Shaping a minibinder against ribosomal protein bL9

A phenylalanine on a helix of the target formed the centre of this binding site, with a second phenylalanine one turn away. The target was large ribosomal subunit protein bL9 from Pseudomonadota, and the binder was a helical protein of 94 residues. Nothing was assayed; all structures and effects on binding were predicted by a model.

Target sequence: MQVILLENIDKLGTVGEEIRVRDGFGRNFLVPQGKALVANNANRKAFEAQRRRFEERAAAALAQAKATAEQLATLELKAQHAAGNEGKLFGSVTSHELAEMIEAAGVVVDRRLIHLANPIRNVGEHTFTIRLHPQVVIDLTVVVEAL

Starting binder: MSERERRRREREERIIREARRIFDSLVERARRAAREFKPEERERFQDYVFELAAAAQYAFDEAWDRMDEDSEEAKRFERLADRKDDTLGRIQRQ

Predicted structure:
Amino acid sequence: MQVILLENIDKLGTVGEEIRVRDGFGRNFLVPQGKALVANNANRKAFEAQRRRFEERAAAALAQAKATAEQLATLELKAQHAAGNEGKLFGSVTSHELAEMIEAAGVVVDRRLIHLANPIRNVGEHTFTIRLHPQVVIDLTVVVEAL
Amino acid sequence: MSERERRRREREERIIREARRIFDSLVERARRAAREFKPEERERFQDYVFELAAAAQYAFDEAWDRMDEDSEEAKRFERLADRKDDTLGRIQRQ
């Protein structure tokens, strides 16, 4: 089916773009959630009548993501964990713990937006990624110290 | 049937089996999320299921491009793709 996007969606397109998607995806996800309209002449006219509103919402979402990224960039993330003589942790630092640390520092981030390839099992400096928006992806560093 | 037709069928059957594994994994992840998200977190739960479906949409489109659209295997793949979206949609709307 052809659809008109009402918001920017990673790997699909931008506001106002007409794209082809599988019927089940459009029917079950895009259209019922207000993320797209079925591409017909009535909906093209309805979209154009509200284009500014949808573009302003997309711009606000991007601006909020950028503001959150700036807050995150100021954080000094440090965690203390029990470790053995070789600096190996007795447990691990997970994305859940990283989200809790960030929230404790005053920035709310959905744990599922944190990309950590493997749980952290050693002391030292480790990097991870947060995808705040399709156009706002940042790398952060956490320093893990032995207790 | 010719040797070329057997090789095409075998290749497309492998594509279907992999797509089924992806589908089963996504359904399990969506059902687990449905149990783990609190009622007040419903919008975040719906966003999570949407991201699963969008990732699956991308993967299934790539798999489709490797199939002969006129084959019976391609028709079976399309039914699997529709069932995937319908199942994830039902989970999201619970």

In the starting design, binder F50, A53 and A54 on helix 2 and D85, L88 and Q92 on helix 3 surrounded those phenylalanines, target F25 and F29. Each round made its replacements in the current lead, initially this design.

In round 1, the predicted outcome of A53E, Q57E and D61Y was a large loss of binding, and the lead was unchanged. On helix 2, A53 had rested against target F25 and F29, Q57 had met R22 and F25, and D61 had grazed R22. The variant could not be placed reliably, perhaps because a glutamate at 53 would bury charge against aromatic rings.

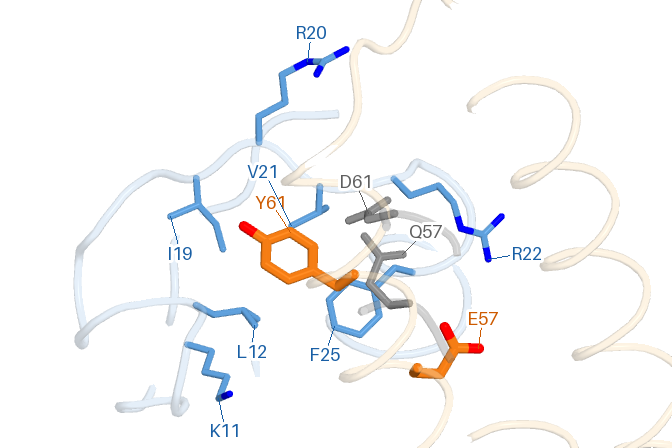
Q57E and D61Y are shown with target L12, R22 and F25, with old side chains gray, new ones orange and target residues blue. In every panel, a dashed line is a polar contact in that particular model; the description keeps to bonds found in a majority of the models.

In round 2, one would have expected the V27I and K84H variant to bind about as tightly as the current lead, and it was not adopted. Neither position, on helices 1 and 3 respectively, held a steady target contact before or after, which plausibly explained the tolerance.

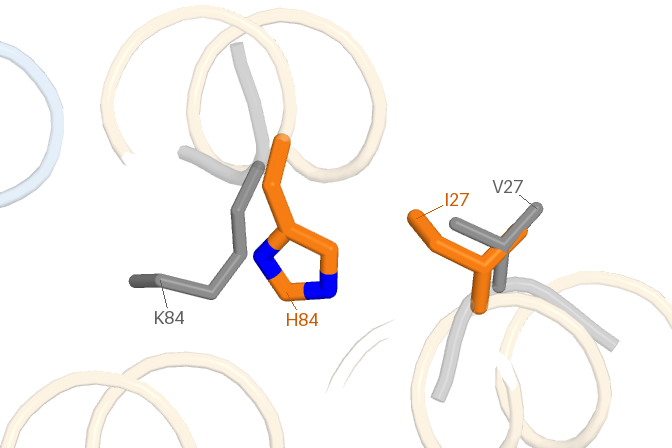
V27I and K84H are shown with the old binder laid onto the new pose and no target residue near enough to draw.

After F37M and A53V in round 3, the binder was predicted to bind far more loosely, and both were dropped. Loop residue F37 had leaned on target R112, while A53 had faced F25 and F29. No dependable complex emerged. Branched valine may have crowded the rings, although the loop replacement could also have contributed.

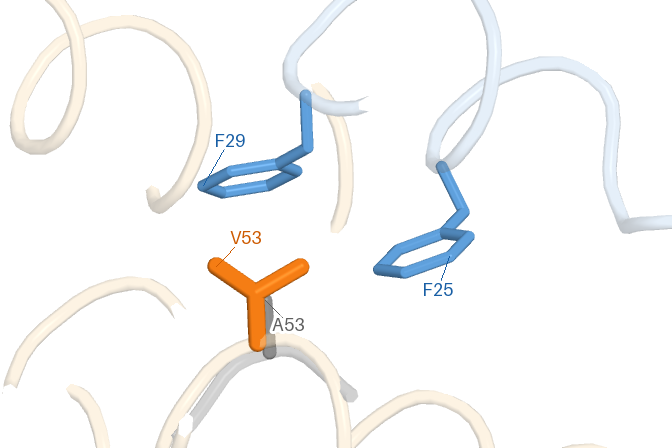
A53V is laid onto the earlier pose beside target F25 and F29.

Round 4 combined D70E, K75R and Q92R, which the model judged a heavy loser for binding, so the lead stood. Only Q92 had held steady contacts, lying against target F29 and hydrogen bonding to Q33. The variant had no trustworthy pose from which to trace the loss to any one replacement.

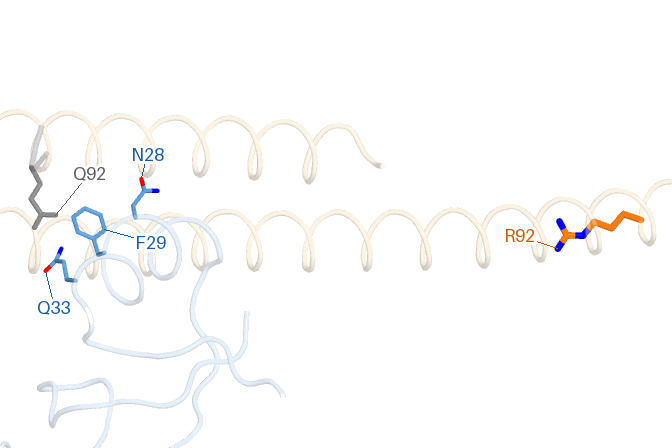
Q92R is laid onto the earlier pose with target N28, F29 and Q33.

In round 5, the computed outcome of A53S, D85N and D86A was a steep fall in binding, and the set was discarded. Binder D85 had covered target G24 and F25 and bonded to the F25 backbone, while D86 had formed a salt bridge with R27 and a hydrogen bond with N28. Removing those charges, or placing a hydroxyl against the phenylalanines at 53, could explain why no clear pose remained.

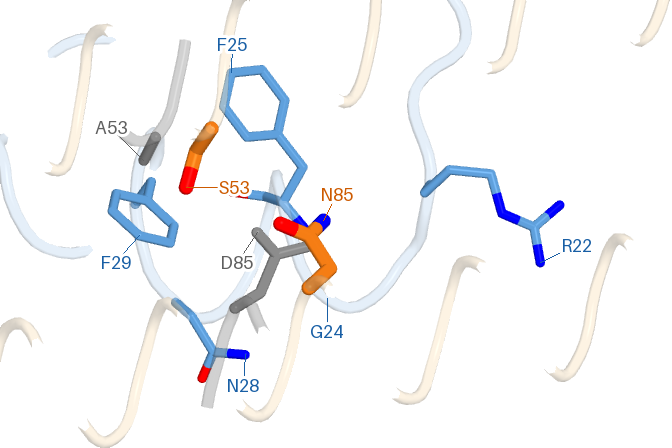
D85N and A53S are shown with target G24, F25, N28 and F29.

The F77Y and L88E variant of round 6 was expected to bind much more weakly than the current lead and was set aside. On helix 3, F77 had only brushed target R22, but L88 had pressed against F29. The model found no convincing arrangement, possibly because glutamate is costly to strip of water and a poor partner for a phenyl ring.

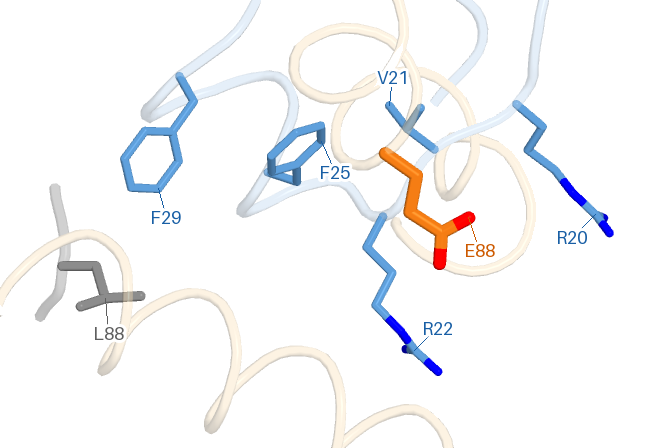
L88E is laid onto the earlier pose with target R22, F25 and F29.

After R44K, F50Y and A53K in round 7, modelled binding was far looser, and none was retained. Binder R44 had paired with target D110, and F50 had nestled among I9, F25, F29, L30 and K35. The variant's placement was uncertain. A hydroxyl in that largely nonpolar pocket and a long, charged lysine at 53 were both plausible causes.

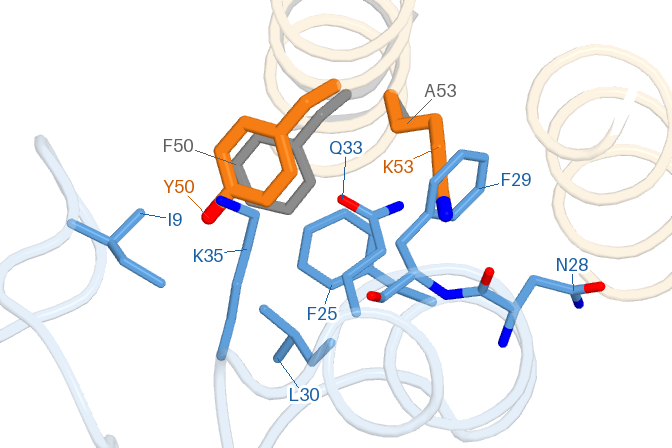
F50Y and A53K are laid onto the earlier pose with target I9, F25, F29, L30 and K35.

In round 8, A54D with D82I counted as a major loser for predicted binding and went no further. Binder A54 had touched target F25, whereas D82 had scarcely reached G24. No reliable pose survived, and a carboxylate beside the F25 ring seemed the likelier reason.

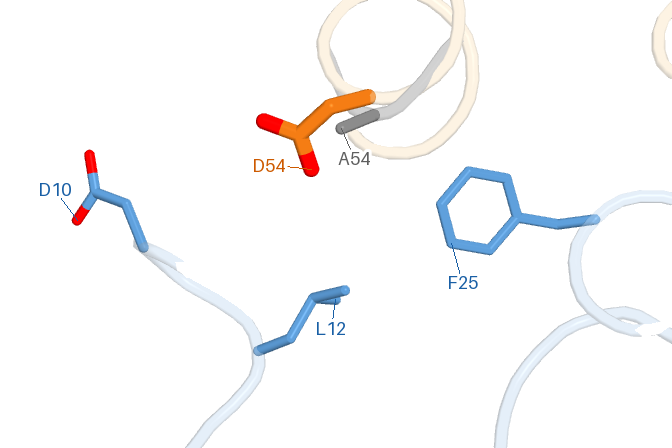
A54D is laid onto the earlier pose with target D10, L12 and F25.

The predicted outcome of A53V and R93T in round 9 was a large loss of binding, leaving the lead in place. The variant did not dock convincingly. Since R93 had only skimmed target N28, and valine had now fared badly with different partners, crowding of F25 and F29 became more plausible, though A53V was not tested alone.

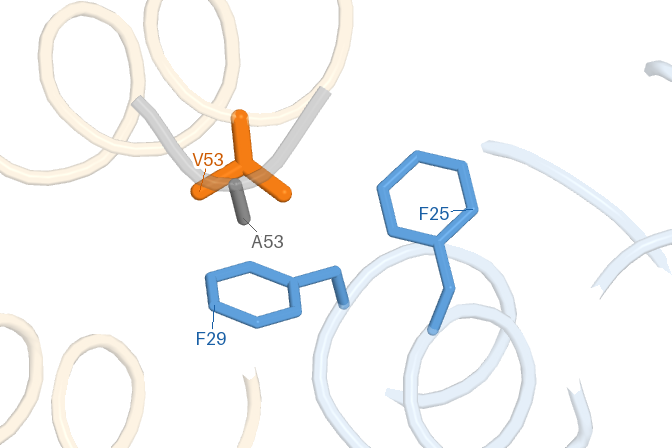
A53V is shown with target F25 and F29.

In round 10, one would have expected the E62R, D85M and Q92R variant to bind far more tightly, and it became the current lead. M85 gave up aspartate's backbone hydrogen bond but still lay over target G24 and F25, where a flexible, nonpolar side chain may have been easier to bury. R92 kept the contact with F29 and lost the bond to Q33, while position 62 still had no steady contact. Elsewhere, binder V49, Q57 and F60 gained packing against target F29, L12 and R22 respectively. The credit belonged to the set, although the result showed that Q92R, rejected in round 4, could be accommodated.

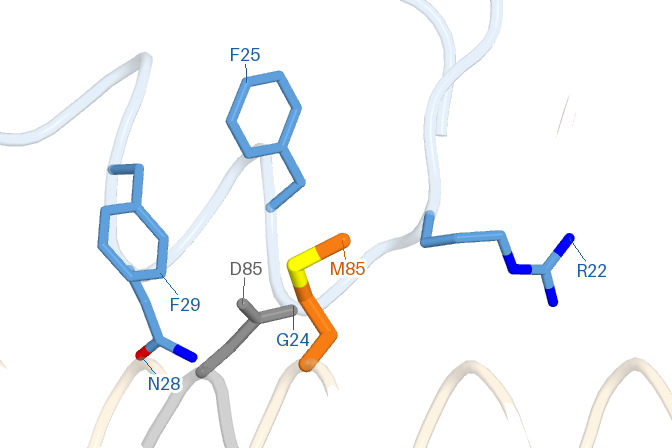
D85M is shown with target G24, F25, N28 and F29.

After D47N and E51S in round 11, the binder was predicted to bind tighter, and both were carried forward. Neither helix 2 position touched the target steadily before or after, so direct contacts did not explain the gain. Nearby, binder R44 lost both its salt bridge to target D110 and a potentially repulsive approach to R111.

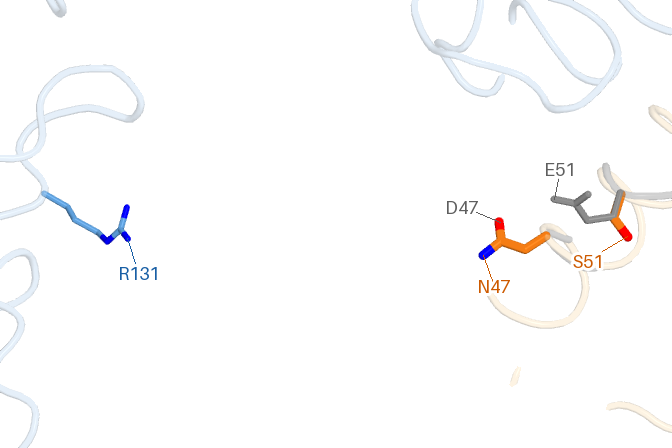
D47N and E51S are shown with target R131.

In round 12, the model rated V49I with Y58R a heavy loser for binding, and the pair was rejected. Position 49 still met target F29, and position 58 still met K11 and L12, so the contacts offered no clear cause. Arginine may have repelled K11, or the larger isoleucine may have fitted F29 less well.

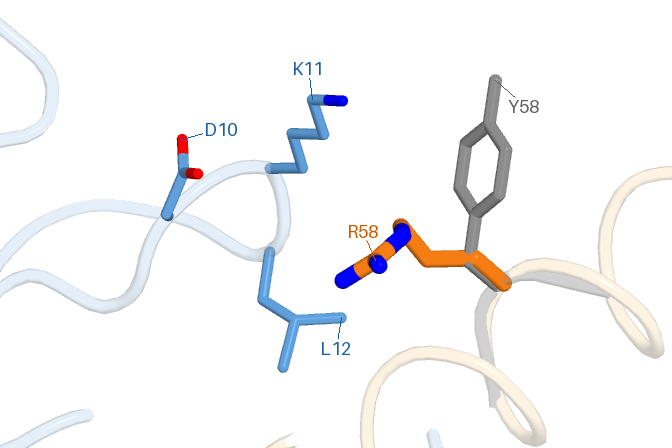
Y58R is shown with target D10, K11 and L12, with the old binder laid onto the new pose.

The computed outcome of F50Y, A54S and F60L in round 13 was a sharp drop in binding, so the lead stayed. Y50 lost phenylalanine's contacts with target I9 and L30, S54 hardly reached F25, and L60 let go of R22. Other binder residues took up contacts with R22, but these apparently could not offset the thinner hydrophobic packing.

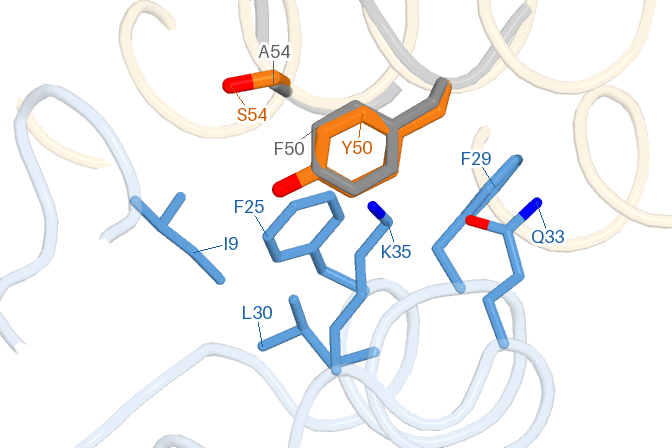
F50Y and A54S are shown with target I9, F25, F29 and L30, with the old binder laid onto the new pose.

The Q57E, D61E and R93E variant of round 14 was expected to bind much more weakly and was not kept. E57 retained glutamine's hydrogen bond to the target R22 backbone but lost L12 and V21. Position 61 lost its faint touch on L12, and position 93 its hydrogen bond to N28. Glutamate at 57 may have suited those nonpolar neighbours less than the neutral amide had.

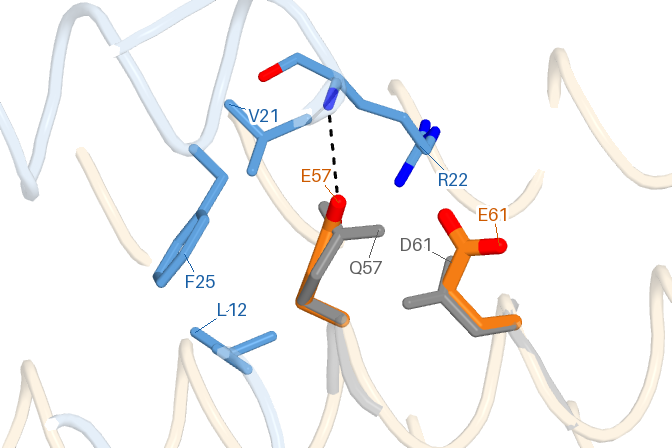
Q57E and D61E are shown with target L12, V21, R22 and F25, with the old binder laid onto the new pose.

After Q46N and A53P in round 15, predicted binding was far looser, and the lead was retained. Q46 had been marginal to target Q33, whereas A53 had sat against F25 and F29. Proline lacks the amide hydrogen that a helix relies on, so distortion of helix 2 could explain the absence of a credible pose.

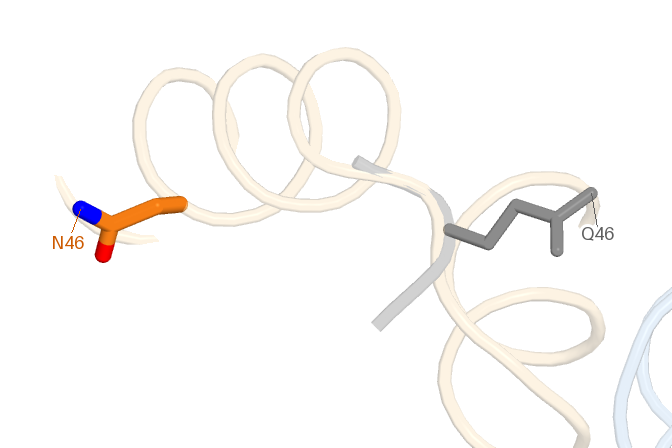
Q46N is laid onto the earlier pose, with no target residue near enough to draw.

In round 16, F50Q, F60E and M85Y together were a severe loser for modelled binding and were discarded. They removed the ring in the target's I9 and L30 pocket and the ring against R22, and put a bulky tyrosine where methionine had covered G24 and F25. Any of these might have left the complex without a well-defined pose.

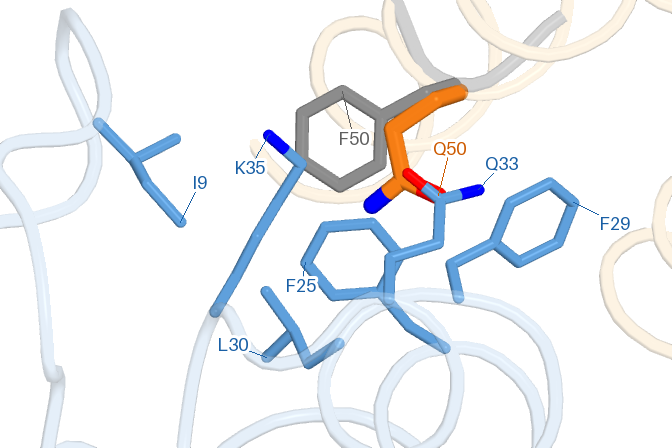
F50Q is laid onto the earlier pose with target I9, F25, F29, L30 and K35.

The best design was the lead from round 11, which carried D47N, E51S, E62R, D85M and Q92R and was predicted to bind far better than the start, in a confidently modelled complex.

Final binder: MSERERRRREREERIIREARRIFDSLVERARRAAREFKPEERERFQNYVFSLAAAAQYAFDRAWDRMDEDSEEAKRFERLADRKMDTLGRIRRQ

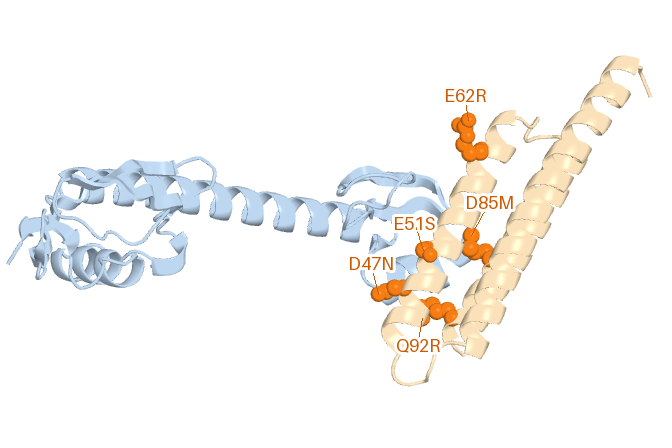
The whole final complex is shown with the target pale blue, the binder pale orange and the side chains that differ from the start as orange spheres.

The predictions favored a largely nonpolar cover for target F25 and F29. On binder helix 2, this meant phenylalanine at 50, small alanines at 53 and 54, and valine at 49. On helix 3, it meant methionine at 85, leucine at 88 and a long side chain at 92. Around that core, neutral Q57 bonded to the target R22 backbone, aromatic Y58 lay against K11 and L12, and R93 bonded to N28. Target R22 was further held by the binder's F60 ring and acidic E78 and D82.

The predictions disfavored variants that brought charge or polarity to binder positions 50, 53, 54 or 88, extra bulk or proline to 53, or charge to 57 or 58. Because replacements always came in groups, these preferences remained inferences, the most consistent being to keep alanine at 53.